The surface covered by this nanobody lay on platelet-activating factor acetylhydrolase IB subunit alpha1. It comprised a loop bearing arginine, methionine and proline, the start of the helix that follows, and a neighbouring, largely hydrophobic patch formed by other helices. All structures and binding outcomes described here were computed, and none was measured.

Target sequence: MSAEASNPAATPTPCEDSQGDGRWMSQHVRFVSECKEREPDVVFVGDSLVQLMHQFGIWRQLFSPLHCLNFGIGGDATQHVLWRLSNGELDNISPKVVVLWVGTNNHGHTAEQIASGIMEIVQLIHNKLPNAHTLVLGVLPRGRMPNPLRQRNAEVNKLVQDALSSLSHASFFNVDPGFVLSDGSISHQDISVHYHSGLRPCFQRALPSAL

Starting nanobody sequence: QVQLVESGGGLVQAGGSLRLSCAVSGRTSGIETLGWFRQAPGKEREFVATITAKGDLTLYADSVKGRFTISRDTAKNMVFLQMNSLKIEDTALYYCAVEAKNEDTYYGILSYTLYWGQGTQVTVSS

Structure prediction before any mutation:
């Protein structure tokens, strides 16, 4: 299965080394090494929301007793995740669940491009790990004022949810059921409350045997 | 800090056109969306239009769709509002607004600062 050549969001691409310090590649190399050394039940992959997840109580409460790997890299887009997973971050492991949370950092891409990128990642995970279930988390709305990124992110979620509905090896979970107020503004609730209220029930249903 | 300076307001007859400009300066890293709001006398400030920092996506209030066009010159750090087919009810003080993600990588996705200009008056006469 290959990405459409004209869709940058679905074309495996390493992140540019804009700071000149090799940080992105170094994190990737570390993740590949962890695949050789660990036997995870759950692998998380995505951007800064994944990378920083362990700073909140949800990690300790839900994932500390599980054998988990966290492959979050801040700022990553779908094409960067696709590259990393194509280049070793799924090798030598047999997790029960892969959690994918990516798409909000695809600047300049359309909702259709991003959704196709996410679905390419889902297909890659299934090809490499046919016994794993892929849990795709919805992208969060951005910004406090009405803006087109909220609309784009909502459309990505709709497209991905629809595409996943026909698959037995992947499912969709939207972790933002109530943050947007009736006037379109975002509630000023603590981010950790969002993770606890939205994400915990999903994992309790999806991973009962892994606990 | 981000500074915003609007220009291009004035008096125009109904059915006419006007182009507002907003010069954006200061620390511009992290700017994610730019837009226009307006406030008529005795009314609440209301959304008019927004555009992404890259200029590729736009959103309009229903009351201005098809008449107003937001655009951006990223090289000059400018945002524009082309207002056509102006109506008397478009009379308002028009504000440029910019939304920037805060520098904290985690909370920056969910934490934003709004910056406002001083406003430029648009008056539509019959």
């Amino acid at each position: 299965m290959s990405a459409e050549a004209s869709n940058p969001a679905a074309t495996p691409t390493p992140c540019e080394d804009s700071q000149g310090d090799g940080r992105w590649m170094s994190q990737h190399v570390r993740f590949v090494s962890e695949c050789k050394e660990r036997e995870p039940d759950v692998v998380f992959v995505g951007d800064s929301l994944v990378q920083l997840m362990h700073q909140f109580g949800i990690w300790r409460q839900l994932f500390s007793p599980l054998h988990c790997l966290n492959f979050g890299i801040g700022g990553d887009a779908t094409q960067h995740v696709l590259w990393r997973l194509s280049n070793g971050e799924l090798d030598n492991i047999s997790p029960k669940v892969v959690v994918l949370w990516v798409g909000t950092n695809n600047h300049g891409h359309t909702a259709e491009q991003i959704a196709s990128g996410i679905m390419e990642i889902v297909q890659l995970i299934h090809n490499k790990l046919p016994n794993a279930h892929t849990l795709v988390l919805g992208v969060l709305p951005r910004g406090r004022m009405p803006n087109p990124l909220r609309q784009r992110n909502a459309e990505v979620n709709k497209l991905v949810q629809d595409a996943l509905s026909s698959l037995s090896h992947a499912s969709f979970f939207n972790v933002d059921p109530g943050f947007v107020l009736s006037d379109g503004s975002i509630s000023h609730q603590d981010i950790s409350v969002h993770y606890h209220s939205g994400l915990r029930p999903c994992f309790q249903r999806a991973l009962p045997s892994a606990l | 800090q981000v500074q915003l300076v609007e220009s291009g307001g004035g008096l125009v007859q109904a059915g006419g056109s006007l182009r507002l400009s907003c010069a954006v300066s200061g620390r511009t890293s992290g700017i994610e969306t730019l837009g226009w709001f307006r406030q008529a006398p005795g009314k609440e400030r209301e959304f008019v239009a927004t555009i992404t920092a890259k200029g590729d996506l736009t959103l309009y209030a229903d009351s201005v769709k098809g008449r107003f066009t937001i655009s951006r010159d990223t090289a000059k750090n400018m945002v524009f509002l082309q207002m056509n087919s102006l109506k008397i009810e478009d009379t308002a003080l028009y504000y440029c607004a910019v939304e920037a993600k805060n520098e904290d990588t985690y909370y920056g996705i969910l934490s934003y600062t709004l910056y406002w200009g001083q406003g430029t008056q648009v008056t539509v006469s019959s």

Residues are numbered sequentially along each chain, without an antibody numbering scheme. In the starting model, the binder's three complementarity-determining regions (CDRs) and two framework phenylalanines met the target stretch from Arg142 to Leu149, and CDR3 also reached the helical patch. Each design made one or more swaps in the best binder so far, called the incumbent.

## Design 1: position 52

Thr52Ile, in CDR2, was predicted to be harmless, and the starting binder remained the incumbent. Both side chains rested against target Pro148 and Leu149, so the more hydrophobic isoleucine found no new partner.

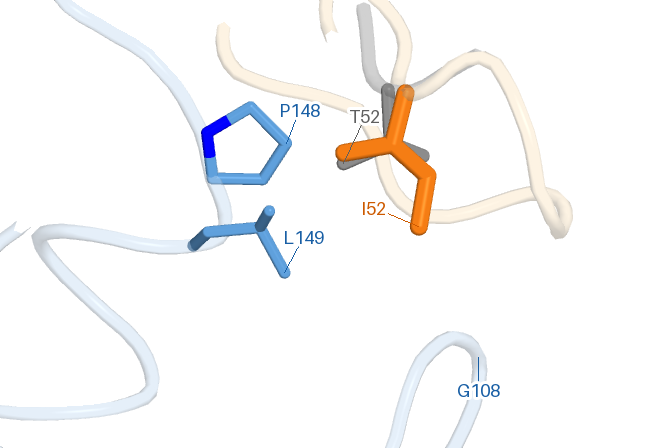
Thr52Ile is shown with the old side chain in gray, the new one in orange, and target Gly108, Pro148 and Leu149 in blue. In every panel, a dashed line is a polar contact in that particular model; only those that persist from model to model count as bonds in the text.

## Design 2: position 107

Tyr107Leu left predicted affinity about level and was not kept. The CDR3 tyrosine had touched target Phe56 and Ile191, whereas leucine reached only Ile191. The contact between the two aromatic residues therefore seemed dispensable.

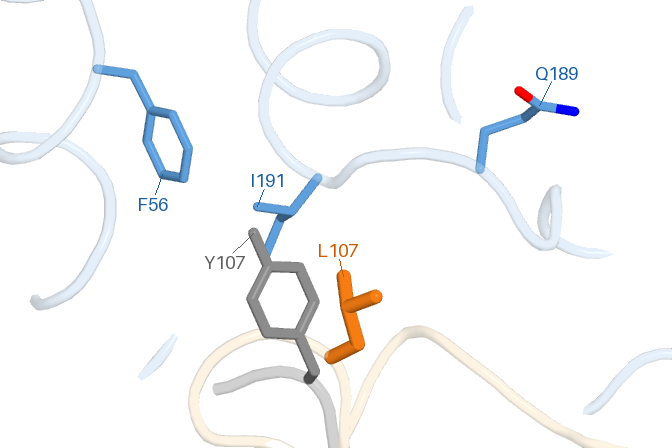
Tyr107Leu appears with target Phe56, Gln189 and Ile191.

## Design 3: positions 106 and 110

Tyr106Asp/Leu110Tyr ranked about the same as the incumbent, which stayed in place. Binder Tyr106 had lain against target Leu49, Leu52, Phe56 and Ile191 and hydrogen-bonded to Tyr195, but aspartate made no consistent contact. At binder position 110, tyrosine met target Arg142 where leucine had met Ile191. Elsewhere in CDR3, Ile109 gained contact with target Leu49, and Tyr112 lost its hydrogen bond to the backbone of target Gly143. Either the lost interactions contributed little or the new ones compensated.

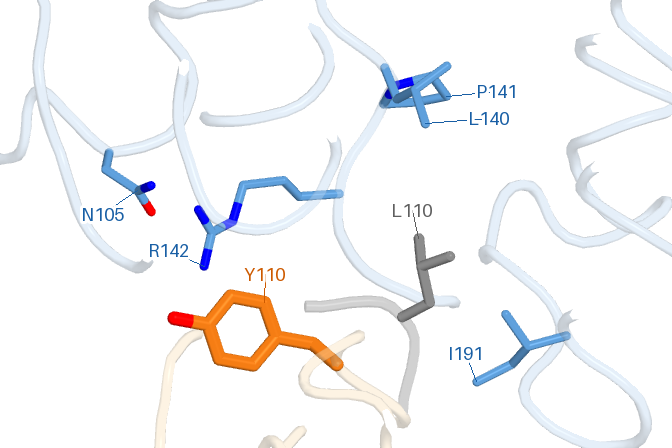
Leu110Tyr is drawn with target residues including Pro141, Arg142 and Ile191.

## Design 4: position 112

Tyr112Trp made no appreciable difference to the ranking and was set aside. The larger CDR3 ring still covered target Arg142, Gly143 and Arg144, and also reached Ile186. However, the hydrogen bond to the Gly143 backbone disappeared, and binder Glu32 lost contact with target Leu149. These gains and losses may have cancelled.

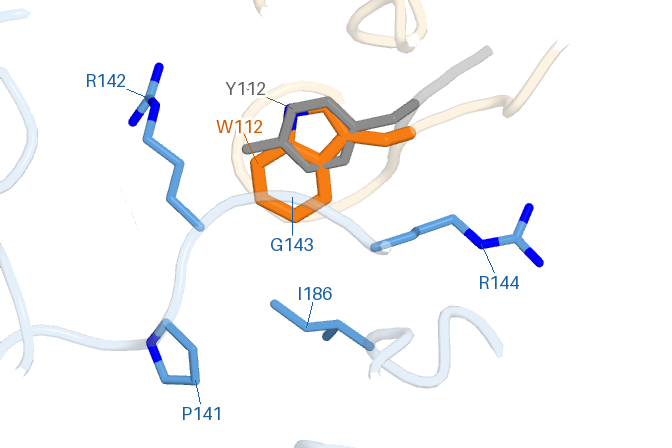
Tyr112Trp is shown with target Pro141 through Arg144 and Ile186.

## Design 5: positions 32 and 97

With Glu32Asp/Ala97Val, predicted affinity rose, and this design became the incumbent. In CDR1, the shorter aspartate preserved the salt bridge to target Arg142 while giving up contact with Leu149. In CDR3, valine settled against target Met145, which alanine had only grazed. Binder Ile109 gained contacts with target Leu49 and Thr104, and binder Tyr112 moved its hydrogen bond from target Gly143 to Arg142. Fuller hydrophobic packing around the methionine was a plausible contributor, although neither swap was tested alone.

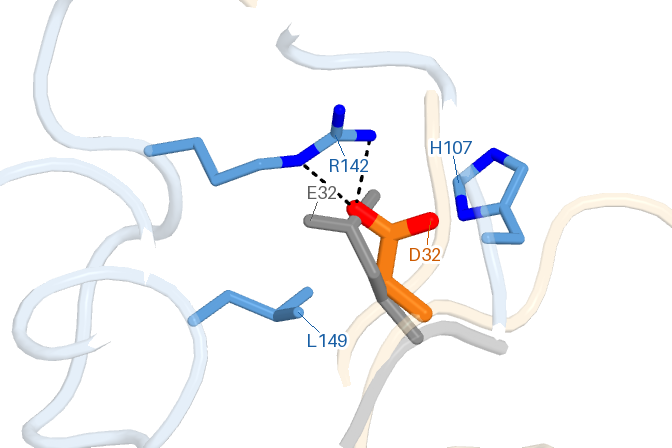
Glu32Asp appears with target His107, Arg142 and Leu149.

## Design 6: position 59

Leu59Gln was predicted to be harmless but was not carried forward. Glutamine preserved this CDR2 position's contacts with target Pro146, Asn147 and Pro148, and added a hydrogen bond to the Asn147 backbone. Binder Ile109 meanwhile lost touch with target Thr104. A polar group gives up bonds to water on entering an interface, which may explain why the new bond brought no net benefit.

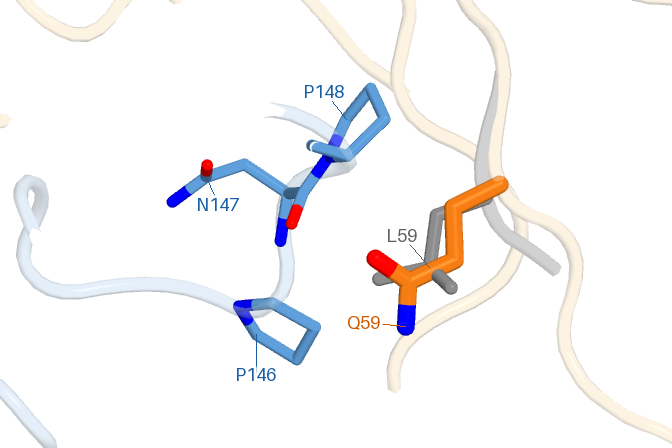
Leu59Gln is drawn with target Pro146, Asn147 and Pro148.

## Design 7: positions 32 and 109

Asp32Arg/Ile109Phe ranked far worse and was discarded. Binder Asp32 had paired with target Arg142, and binder Ile109 had rested on target Leu49 and Thr104. The variant could not be placed reliably on the target, so its contacts were unknown. Reversing the charge could have turned attraction to Arg142 into repulsion, and phenylalanine could have crowded the helical patch, but the two effects could not be separated.

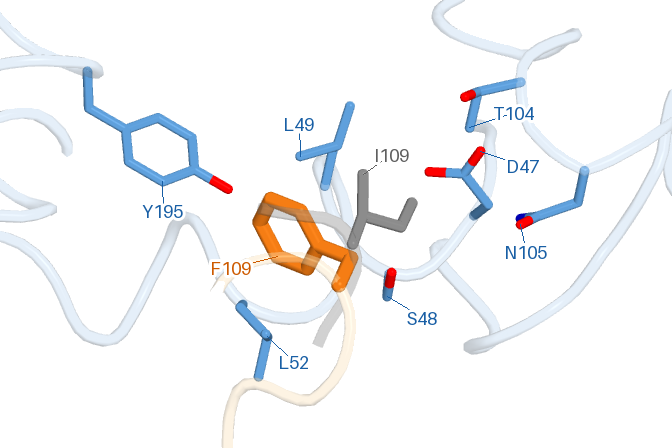
Ile109Phe is shown with target residues including Leu49, Leu52, Thr104 and Tyr195.

## Design 8: positions 107 and 114

Predicted affinity fell with Tyr107Phe/Leu114Tyr, so the incumbent stood. Both CDR3 positions retained their target partners: Phe56 and Ile191 for position 107, and Arg144 and Met145 for position 114. The differences lay elsewhere. Binder Tyr112 lost its packing and hydrogen bond with target Arg142, bonding instead to the Gly143 backbone, and binder Ile109 left target Thr104. The cost may thus have come indirectly, through a shift in the loop.

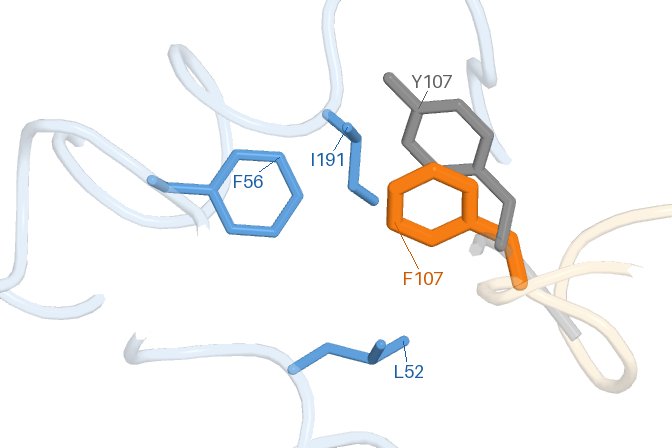
Tyr107Phe appears with target Leu52, Phe56 and Ile191.

## Design 9: positions 57 and 112

Leu57Arg/Tyr112Arg was predicted to be harmful and was dropped. In CDR2, Arg57 touched target Pro148 and Arg152, as leucine had. Binder Arg112 kept a backbone hydrogen bond to target Arg144, but lost the ring's packing along the target loop and brought positive charge close to Arg142. Binder Glu99 and Lys54 also lost contact with target Met145 and His107, respectively. Both new arginines lay beside target arginines, so repulsion at either site could have added to the loss of packing.

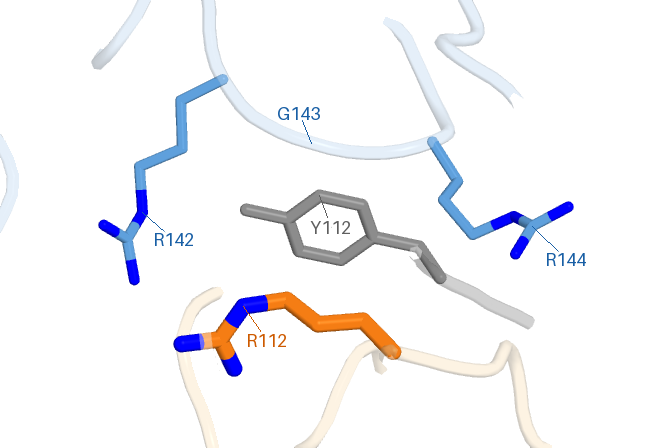
Tyr112Arg is drawn with target Arg142, Gly143 and Arg144.

## Design 10: position 114

Leu114Val ranked level with the incumbent, and leucine was retained. Leucine had leaned on target Arg144 and Met145, while the shorter valine only brushed Met145. Close packing at this position apparently mattered little.

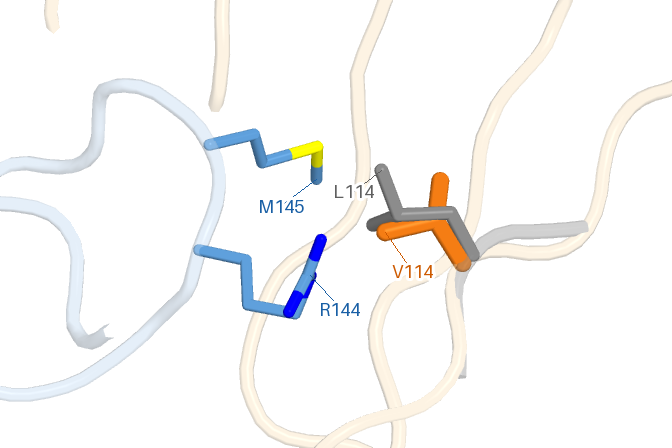
Leu114Val is shown with target Arg144 and Met145.

## Design 11: position 112

Tyr112Phe was predicted to be helpful and gave a new incumbent. Removing the hydroxyl eliminated the hydrogen bond to target Arg142, yet phenylalanine still lay against Arg142 and Arg144 and kept the backbone hydrogen bond to Arg144. Its contact with target Gly143 lapsed in this model, as did that between binder Glu99 and target Met145.

Because the swap came alone, the gain could be assigned to it, although no new contact explained it. One inference was that the ring supplied the useful packing against the arginines, while the hydroxyl cost more to remove from water than its bond repaid.

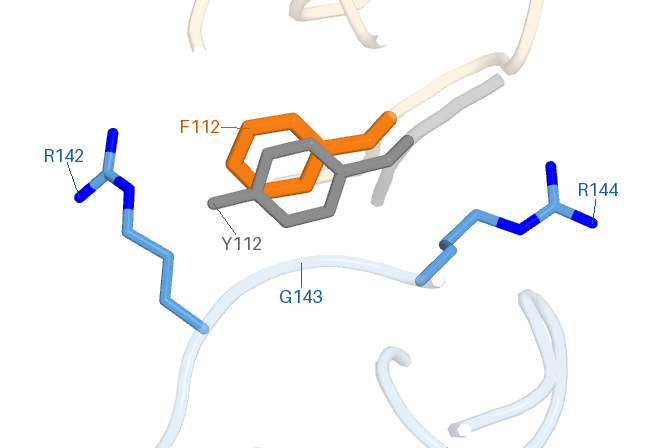
Tyr112Phe appears with target Arg142, Gly143 and Arg144.

## Design 12: position 54

Predicted affinity held steady with Lys54Asn, which was not adopted. Both residues only skimmed target His107 and Gly108, consistent with a peripheral role for this CDR2 position.

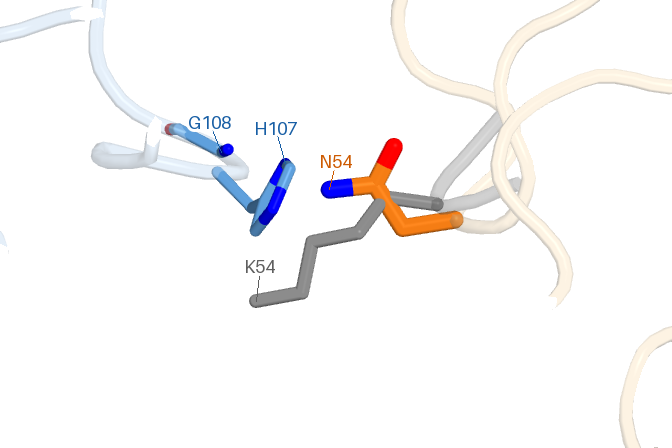
Lys54Asn is drawn with target His107 and Gly108.

## Design 13: positions 58 and 99

Thr58Val/Glu99Trp caused a large fall in predicted affinity and was rejected. Thr58, in CDR2, had scarcely reached target Pro148, whereas Glu99, in CDR3, had fitted against target Gly143 and Arg144 and hydrogen-bonded to the Arg144 backbone. No dependable model of the new complex emerged. Replacing a closely engaged carboxylate with a bulky ring seemed the likelier cause, though an effect of the valine could not be excluded.

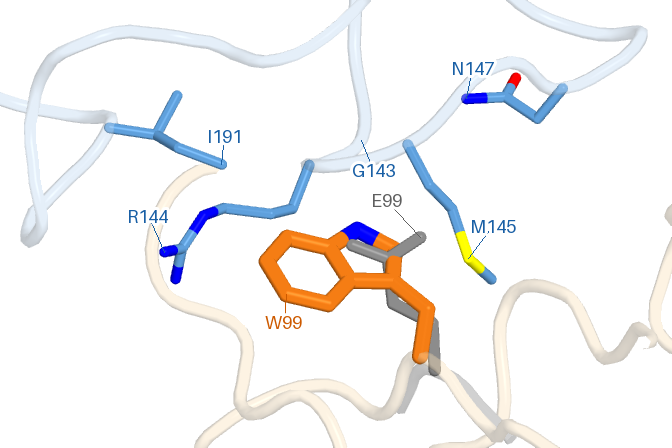
Glu99Trp is shown with target residues including Gly143, Arg144 and Met145.

## Design 14: positions 99 and 109

Glu99Asp/Ile109Pro ranked better and replaced the incumbent. Aspartate preserved glutamate's contacts, including the hydrogen bond to the backbone of target Arg144, and also touched Met145. Binder Ile109 had no longer held a stable contact in the preceding incumbent, but proline nestled against target Ser48, Leu49, Leu52 and Tyr195. Binder Thr50 gained contact with target Asn147 as well.

Proline's compact, nonpolar ring may have suited the helical patch while restricting the motion of CDR3. Since both swaps gained contacts, neither could take sole credit.

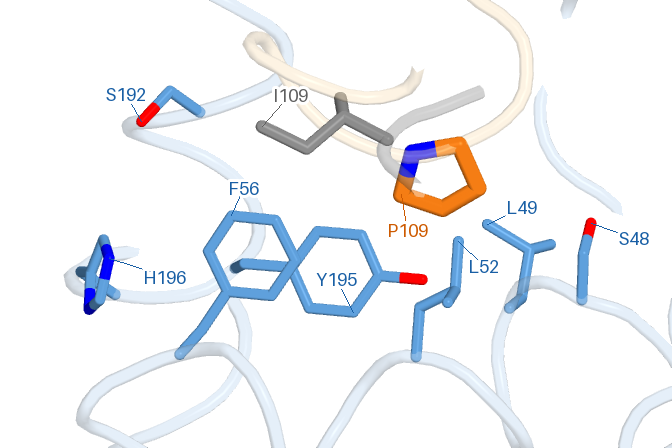
Ile109Pro appears with target residues including Ser48, Leu49, Leu52 and Tyr195.

## Design 15: positions 33 and 112

Thr33Asp/Phe112Tyr was predicted to be very harmful, and the incumbent remained. In CDR1, aspartate touched target Asn147 just as threonine had, but introduced a charge with no salt-bridge partner. Tyrosine regained its hydrogen bond to target Arg142 while losing the packing on that residue and the backbone hydrogen bond to Arg144. Binder Thr52 gained contact with target Pro148, and binder Leu57 lost target Arg152. The decline agreed with the earlier preference for phenylalanine, and its size suggested a further penalty from the unpaired aspartate.

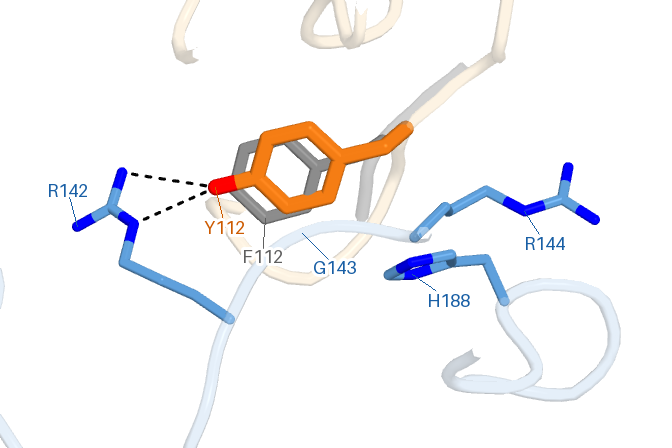
Phe112Tyr is drawn with target Arg142, Gly143, Arg144 and His188.

## Design 16: positions 50 and 111

Thr50Ser/Ser111Gln left the ranking essentially unchanged and was not kept. In CDR2, serine preserved the hydrogen bond to the backbone of target Pro146 but lost threonine's packing on Met145 and Asn147. In CDR3, position 111 gave up a glancing contact with target Ile191, and Pro109 lost target Ser48. These losses appeared tolerable, perhaps because the hydrogen bond survived.

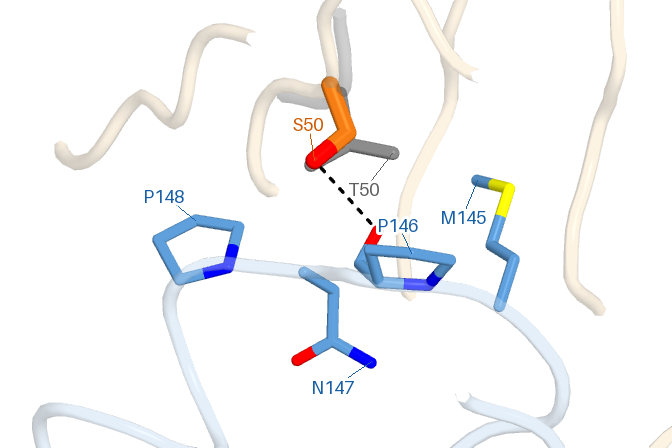
Thr50Ser is shown with target Met145 through Pro148.

## The resulting binder

The best overall was design 14, which carried Glu32Asp/Ala97Val/Glu99Asp/Ile109Pro/Tyr112Phe. It ranked far better than the starting binder, and its interface was predicted with confidence.

Final nanobody sequence: QVQLVESGGGLVQAGGSLRLSCAVSGRTSGIDTLGWFRQAPGKEREFVATITAKGDLTLYADSVKGRFTISRDTAKNMVFLQMNSLKIEDTALYYCVVDAKNEDTYYGPLSFTLYWGQGTQVTVSS

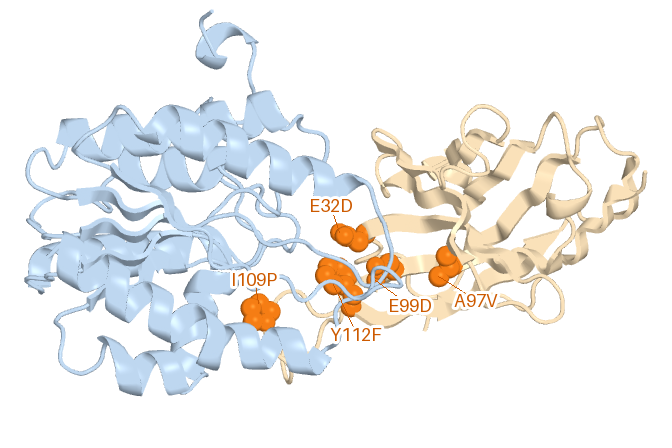
The whole final complex is shown with the target in pale blue, the binder in pale orange, and side chains that differ from the start as orange spheres.

The predictions favored a binder fitted closely around target Arg142 through Pro148. On the binder, this meant aspartate at position 32 to pair with target Arg142, aspartate at 99 to bond to the target backbone, and phenylalanine at 112 against the loop's two arginines. Binder Val97 and Phe37 provided hydrophobic cover for target Met145, binder Phe47 and Leu59 met target Pro146, and a small hydroxyl-bearing residue at binder position 50 bonded to that proline's backbone. On the helical patch, the favored design placed proline at binder position 109. Of the retained swaps, only Tyr112Phe was assessed alone.

Binder positions 52, 54, 59, 107 and 114 each tolerated a single swap without gain. The predictions disfavored designs that put arginine beside the target's arginines, bulky rings at binder positions 99 or 109, an unpaired acid at 33, or tyrosine at 114, although each of these cautions rested on paired swaps.